The starting design was a 118-residue nanobody (VHH), modelled against a helix-and-loop patch near the N-terminus of a phosphohydrolase from Tepidibacillus.

Target sequence: MIEKAVAELKQYFILDEKRVAYGLKVLQHAEEIAEQEQIQDEKMKQVIALTSLFSHIGIQEAEKKYRSTGGKYQELEGPPIAKEILERSGVEQDVIDRTLYIIGHQYTFNKIDGIDFQIIWEAKLLVNLEEKNLYHDPQHYPDMDRIFSTQAGKEKLKKLFNIN

Starting nanobody: QVKLEESGGGLVQAGGSLRLSCAASGRTDSILTMGWFRQTPGKERELVAAISWNSSRTHYADSVKGRFTISRDNAKSTVYLQMNSLKPEDTAVYYCAAWAVGSPDLYWGPGTQVTVSS

Predicted complex (target, then binder):
Amino acid sequence: MIEKAVAELKQYFILDEKRVAYGLKVLQHAEEIAEQEQIQDEKMKQVIALTSLFSHIGIQEAEKKYRSTGGKYQELEGPPIAKEILERSGVEQDVIDRTLYIIGHQYTFNKIDGIDFQIIWEAKLLVNLEEKNLYHDPQHYPDMDRIFSTQAGKEKLKKLFNIN
Amino acid sequence: QVKLEESGGGLVQAGGSLRLSCAASGRTDSILTMGWFRQTPGKERELVAAISWNSSRTHYADSVKGRFTISRDNAKSTVYLQMNSLKPEDTAVYYCAAWAVGSPDLYWGPGTQVTVSS
Repeated sequence: MIEKAVAELKQYFILDEKRVAYGLKVLQHAEEIAEQEQIQDEKMKQVIALTSLFSHIGIQEAEKKYRSTGGKYQELEGPPIAKEILERSGVEQDVIDRTLYIIGHQYTFNKIDGIDFQIIWEAKLLVNLEEKNLYHDPQHYPDMDRIFSTQAGKEKLKKLFNIN
Repeated sequence: QVKLEESGGGLVQAGGSLRLSCAASGRTDSILTMGWFRQTPGKERELVAAISWNSSRTHYADSVKGRFTISRDNAKSTVYLQMNSLKPEDTAVYYCAAWAVGSPDLYWGPGTQVTVSS
């Protein structure tokens, strides 16, 4: 399942390594958080994995249509692309529907409605903090800590900011 | 394990045409996407054209759109870049690249020089 999804991303992003690498970084954080939070449900694990990998799937269309990779544009463009790929890949419809919901709201904090979505939210924040080097400024930590709610995610955030 | 080898480069006058070929060997059944990058001295490599191995998706840089055509022959594990209406700005080393299942990095060919004289 995961290898097939990564292959679909490589075919979609067409040699744009950083876009596939982003999804893989989110996946690594999300699976680590899910493991430490003891997520056992297989469908929820699938949602977490697929949402991580496809979270950025709308970024090229957003850039093309709006000259912006802004969150609202990615929320708009991502779900139709992920839907097409996931439906032809044999993924169960309830897993697809949940994945598309999260992708379509992934920058909208008040739409977080479950532990699967919360894990994605936290994983994406960790990747963004790492890539933008925002962890060097401790003034950001209190704001980030307030929006992390999993114990595993808070521990990863503390390590990133080098806080005990 | 994918090996790539380019051919077809050379010297051509502006307005002319060249056809590059890139043959893949080794585990070619794992190839997902192939394409062409180019590099001039002092600049980073830039993507020129790419093609998906299992779909009709192609991509072209704006600077070559309408002049270059990428194609593939899956049976020969080969991609081609037809370069028409060549300009001096197209002068570069052209590298074939491939992305395969299970590999985090691209595979690269050794490159072929294309020189377009005015």

The structures and binding effects here are all model predictions, and experiments might show something different. Numbering runs sequentially along each chain and follows no antibody scheme.

The nanobody gathered around the target's hydrophobic loop residues Ile14 and Leu15. Its Thr33 and Ala50 lay against both, while framework Phe37 met Leu15. In CDR3, Trp99 spread across target Lys10, Leu15, Asp16, Glu17 and Val20, and the backbones of Ala100 and Ser103 hydrogen-bonded to that lysine. This design was the first reference, meaning the best design so far, from which each mutant was made and against which it was judged.

## Mutant 1: Gly35→Arg/Leu106→Phe

The Gly35→Arg/Leu106→Phe mutant was predicted to be a worse binder than the reference. Gly35 in CDR1 had only grazed target Leu15, and Leu106 in CDR3 had rested against target Glu17. The mutant could not be placed confidently. A long, charged arginine may suit the space beside Leu15 poorly, but either substitution could have been responsible, and neither was kept.

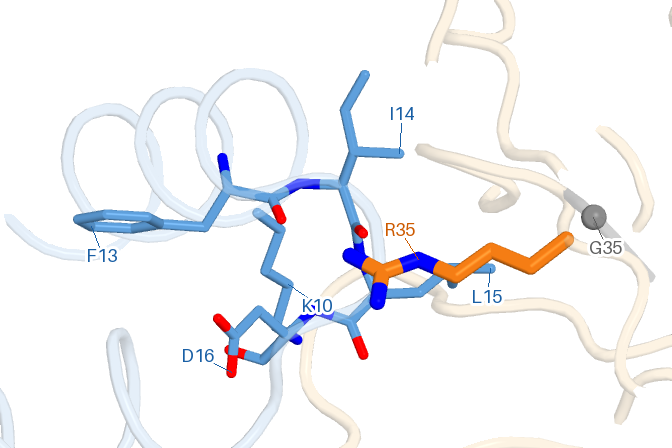
Gly35→Arg laid onto the reference pose near target Ile14 and Leu15, with the old side chain gray, the new one orange and target residues blue. Throughout, dashed lines are the polar contacts of just the one model drawn; the discussion ignores those that don't recur across predictions.

## Mutant 2: Thr33→Asn

With Thr33→Asn, the nanobody's modelled hold on the target became looser. This CDR1 threonine had hydrogen-bonded to the backbone of target Lys10 and leaned on Ile14 and Leu15. Asparagine is more polar and lacks threonine's methyl group, which may have mattered in these surroundings, but there was no reliable pose to check that against. The reference was unchanged.

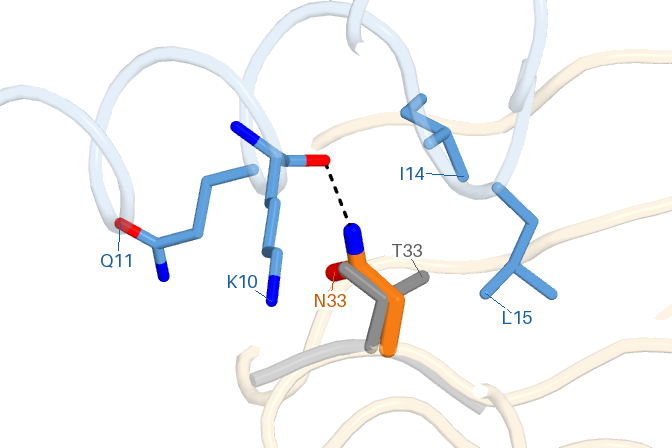
Thr33→Asn beside target Lys10, Gln11, Ile14 and Leu15.

## Mutant 3: Gly35→Ile/Ala50→Arg

Gly35→Ile/Ala50→Arg was computed to be unfavorable for binding. Ala50 in CDR2 had sat against target Ile14 and Leu15, with the binder's Gly35 just within reach of Leu15. No convincing binding mode emerged once both were enlarged. Crowding of the target loop seems plausible, though the two effects could not be separated, and the pair was dropped.

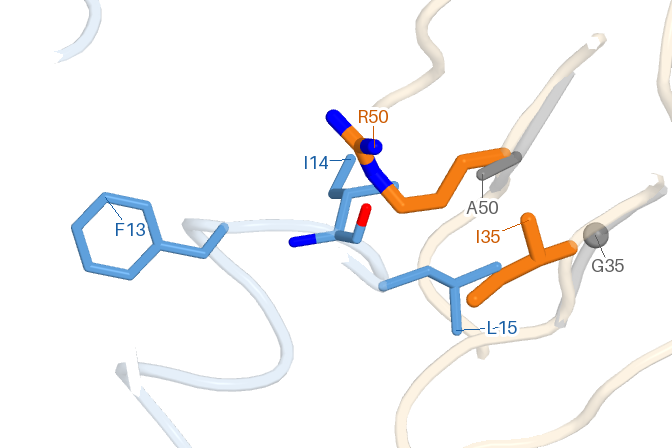
Gly35→Ile/Ala50→Arg laid onto the reference pose beside target Phe13, Ile14 and Leu15.

## Mutant 4: Ala98→Val

The Ala98→Val substitution was predicted to hurt binding. Ala98 in CDR3 had made only glancing contact with target Leu15, and with valine the placement became uncertain. A branched side chain may not fit at the base of this binder loop, even with a hydrophobic partner nearby. Alanine stayed.

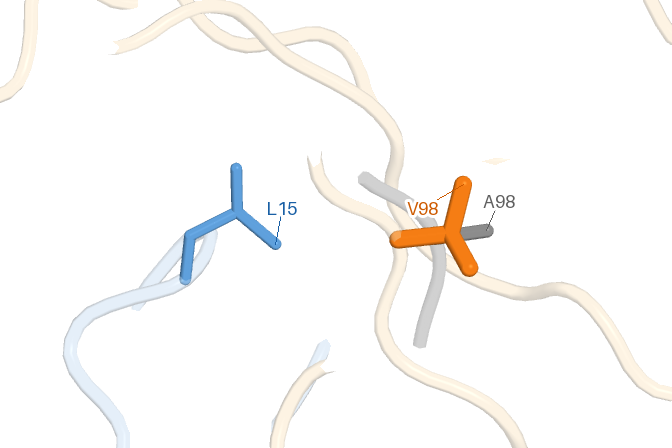
Ala98→Val next to target Leu15.

## Mutant 5: Ser52→Tyr

The Ser52→Tyr mutant was predicted to be a better binder than the reference. Serine at this CDR2 position had scarcely reached target Gln11. Tyrosine hydrogen-bonded to the Gln11 backbone and lay against both Gln11 and Ile14, so it probably helped by combining a broad ring with a hydroxyl at longer reach.

Elsewhere, binder Leu106 gained contact with target Leu15 and a hydrogen bond from its own backbone to Glu17. Binder Thr33 lost its contact with Leu15, and binder Arg57 gave up its packing and hydrogen bond with target Tyr12. This mutant became the reference.

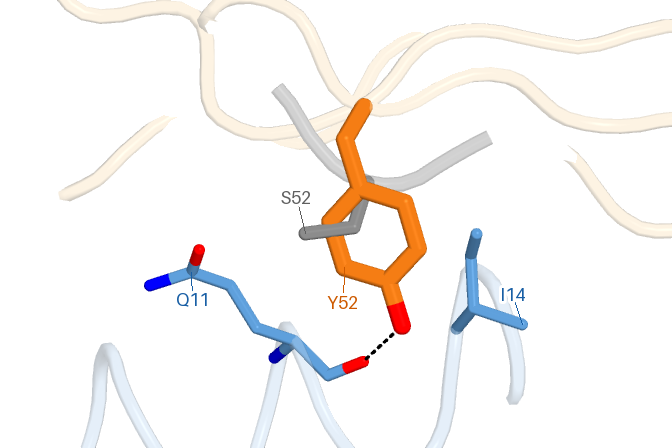
Ser52→Tyr with target Gln11 and Ile14.

## Mutant 6: Ala50→Tyr

Ala50→Tyr left the modelled hold far looser. In the reference, this CDR2 alanine lay against target Ile14, whereas the tyrosine version had no dependable pose. Where a methyl group already reaches the target, an aromatic ring probably has too little room. That reading also fits the earlier mutant with arginine here, and Ala50 was retained.

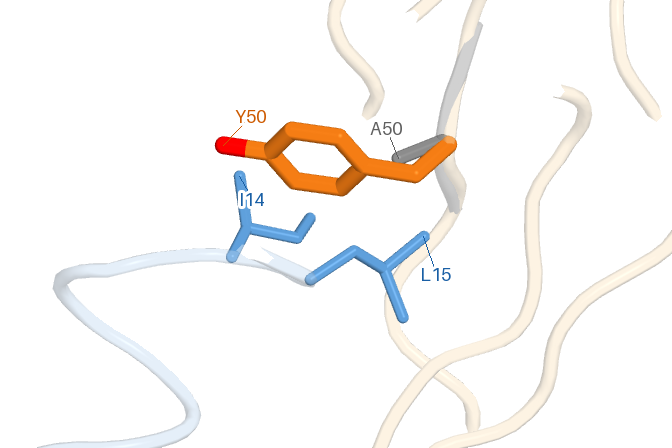
Ala50→Tyr laid onto the reference pose at target Ile14 and Leu15.

## Mutant 7: Tyr52→Arg

Tyr52→Arg came out as unfavorable in the prediction. Arginine preserved the hydrogen bond to the backbone of target Gln11 but lost the packing against Gln11 and Ile14. Binder Thr33 regained contact with target Leu15, which evidently did not compensate. The comparison suggests that the ring's packing was an important part of tyrosine's contribution, and Tyr52 stayed.

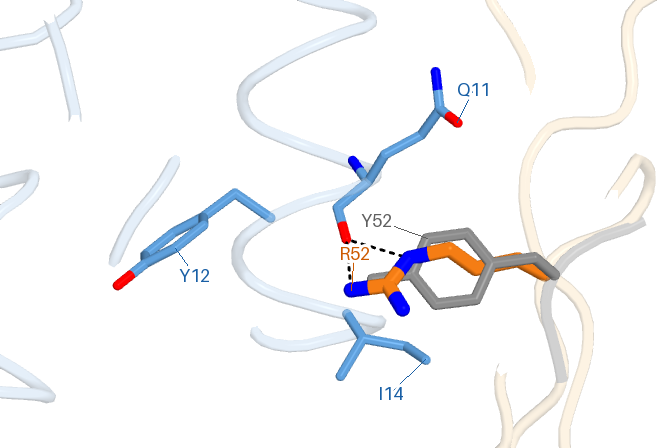
Tyr52→Arg alongside target Gln11, Tyr12 and Ile14.

## Mutant 8: Trp99→Lys

The Trp99→Lys substitution was predicted to hurt binding badly. The CDR3 tryptophan had covered target Lys10, Leu15, Asp16, Glu17 and Val20, and without it the model settled on no clear complex. Lysine might look attractive near those acidic residues, but a thin, charged chain probably cannot replace a flat ring over Leu15 and Val20. It was rejected.

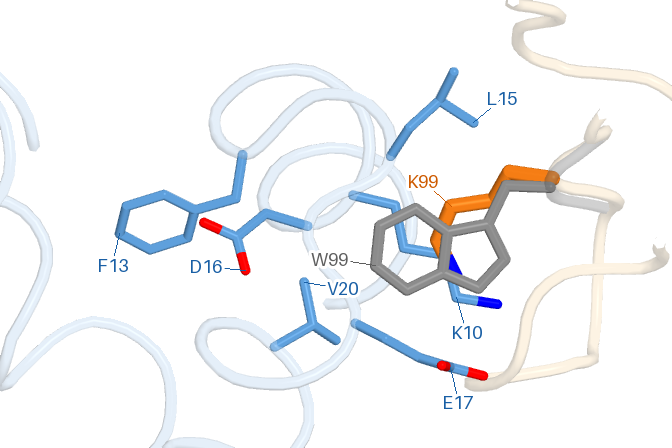
Trp99→Lys laid onto the reference pose among target Lys10, Leu15, Asp16, Glu17 and Val20.

## Mutant 9: Ala97→Trp

The Ala97→Trp mutant was computed to be a far worse binder than the reference. Ala97, at the start of CDR3, had no consistent contact with the target, and the mutant's position was unresolved, so contacts do not explain the result. Such a large side chain may have disturbed the nanobody's own packing. Alanine was kept.

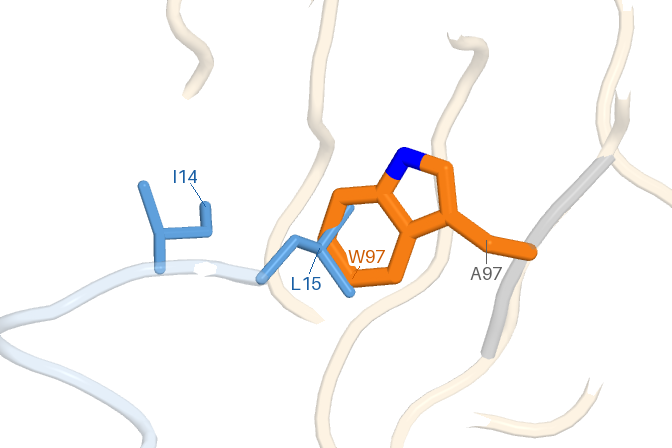
Ala97→Trp laid onto the reference pose, with target Ile14 and Leu15.

## Mutant 10: His59→Ala/Leu106→Tyr

With His59→Ala/Leu106→Tyr, the predicted hold was much looser. His59 in CDR2 had only brushed target Ile14, while Leu106 in CDR3 had contacted target Leu15 and Glu17 and bonded to the latter through its backbone. The mutant gave no trustworthy pose. Leu106 had more to lose, making it the likelier cause, but the histidine substitution was never tested alone. Both were discarded.

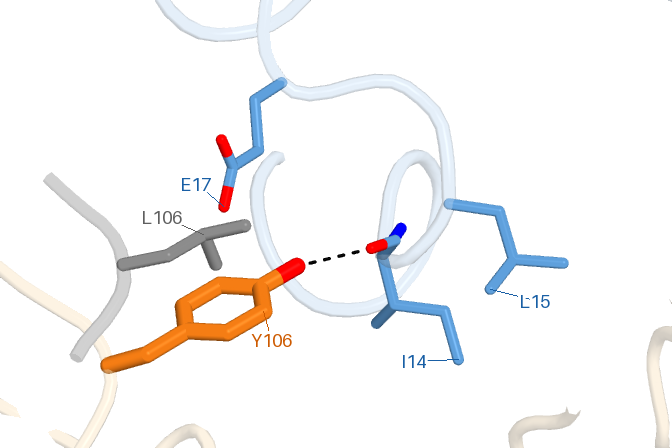
Leu106→Tyr near target Ile14, Leu15 and Glu17.

## Mutant 11: Leu32→Thr

Leu32→Thr was modelled as unfavorable. Leucine in CDR1 had rested on Ala7 and Lys10 of the target helix, whereas threonine made no lasting contact, presumably because it was too short. New contacts from binder Thr33 to target Leu15 and from binder Trp99 to target Ile14 did not make up the difference, so Leu32 remained.

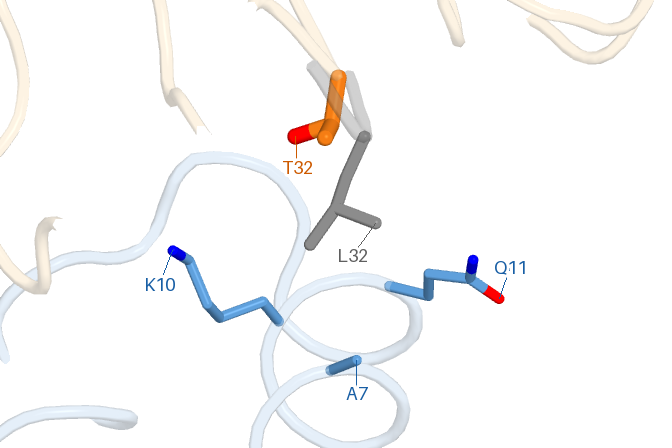
Leu32→Thr by target Ala7, Lys10 and Gln11.

## Mutant 12: Pro104→Val

The Pro104→Val substitution was predicted to be roughly neutral for binding. The CDR3 proline had skimmed target Lys10, Glu17 and Leu24, and valine settled against Leu24. That hydrophobic contact may have been too peripheral to matter, or may have been offset by losing proline's rigidity. The reference kept Pro104.

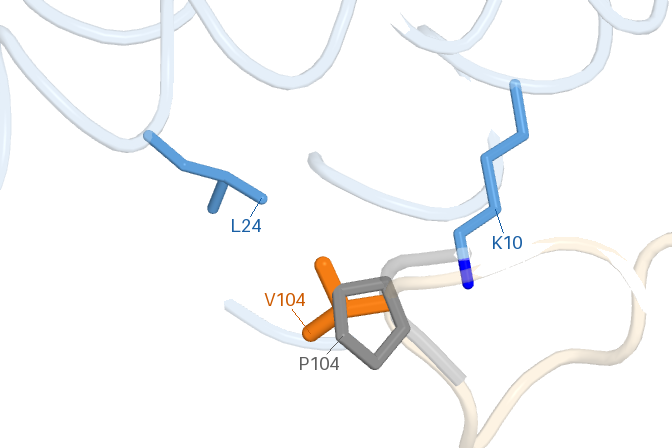
Pro104→Val with target Lys10 and Leu24.

## Mutant 13: Trp99→Phe/Asp105→Gly

The Trp99→Phe/Asp105→Gly mutant was predicted to bind better than the reference. In CDR3, phenylalanine retained tryptophan's contacts with target Lys10, Leu15, Asp16 and Val20, though not with Glu17. Binder Asp105 had held a negative charge close to that glutamate, while glycine merely grazed it.

Relief of charge repulsion is a reasonable explanation, but the smaller ring or a more flexible loop could also have contributed. Neither substitution was isolated, and both passed into the new reference.

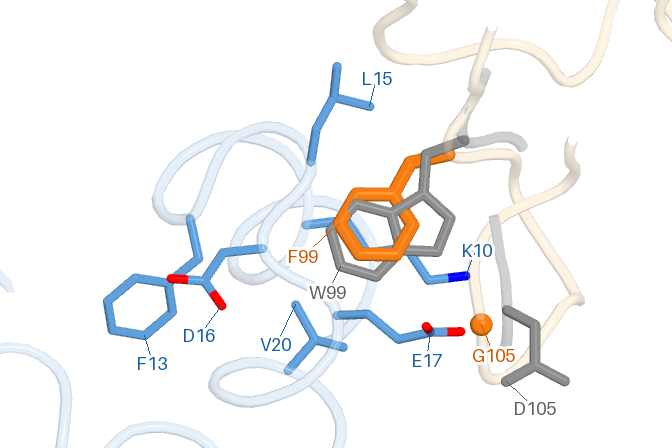
Trp99→Phe/Asp105→Gly among target Lys10, Leu15, Asp16, Glu17 and Val20.

## Mutant 14: Leu106→His

Leu106→His loosened the computed hold considerably. The CDR3 leucine had lain against target Leu15 and Glu17, with its backbone hydrogen-bonded to Glu17. The histidine version could not be positioned with confidence and was dropped. The mutants carrying phenylalanine or tyrosine here had also fared worse, suggesting that an aliphatic chain fits better than a ring, although both included another substitution.

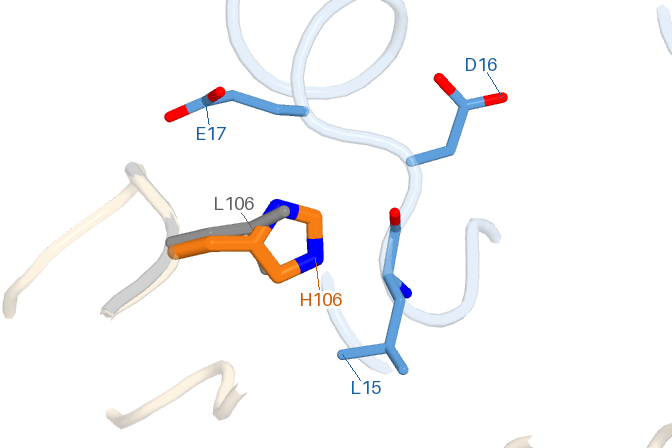
Leu106→His laid onto the reference pose beside target Leu15, Asp16 and Glu17.

## Mutant 15: Thr33→Asn

Thr33→Asn, made on the current reference, was predicted to be favorable. By this stage the CDR1 threonine only rested on target Ile14 and no longer bonded to the Lys10 backbone. Asparagine kept the Ile14 contact and hydrogen-bonded to both the Lys10 backbone and Gln11, as suits an amide that can donate and accept. Binder Phe99 also gained contact with Ile14.

The same substitution had been unfavorable in the starting design. The intervening changes at binder positions 52, 99 and 105 may have shifted the fit enough for the amide to find partners, though which of them mattered is unknown. Asn33 was kept.

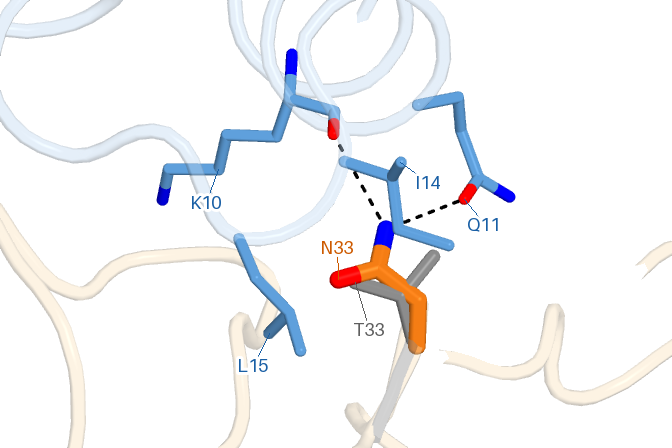
Thr33→Asn with target Lys10, Gln11, Ile14 and Leu15.

## The resulting design and what the predictions favored

The best design carried Thr33→Asn/Ser52→Tyr/Trp99→Phe/Asp105→Gly. It was predicted to bind far better than the starting nanobody, with a confidently modelled interface.

Final sequence: QVKLEESGGGLVQAGGSLRLSCAASGRTDSILNMGWFRQTPGKERELVAAIYWNSSRTHYADSVKGRFTISRDNAKSTVYLQMNSLKPEDTAVYYCAAFAVGSPGLYWGPGTQVTVSS

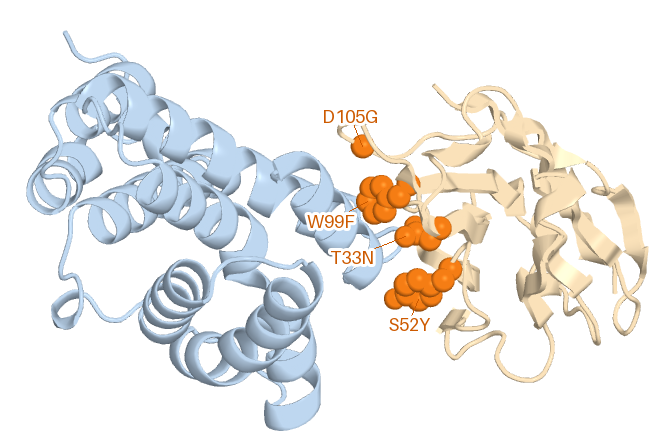
The whole final complex, with the target pale blue, the binder pale orange and side chains that differ from the start as orange spheres.

The predictions favored a close hydrophobic fit around target Ile14 and Leu15. The binder supplied it through framework Phe37 and Leu47, a small Ala50, aromatic rings at 52 and 99, and an aliphatic Leu106. Along the target helix, binder Leu32 had the reach to cover Ala7, Lys10 and Gln11, while binder Val101 met target Glu3.

Hydrogen bonds surrounded this core. Binder Asn33 and Tyr52 engaged the target's Lys10–Gln11 stretch, and the CDR3 backbone bonded to target Lys10 and Glu17. Asparagine at 33 was favored only once the other substitutions were present, so a rejected substitution can deserve another try after the interface changes.

The predictions argued against added bulk at binder positions 50, 97 and 98, a shorter side chain at 32, and a basic residue in place of either ring at 52 or 99. They also disfavored rings at 106, most clearly histidine. On the weaker evidence of paired substitutions, they favored keeping glycine at 35 and avoiding an acidic residue at 105, next to target Glu17.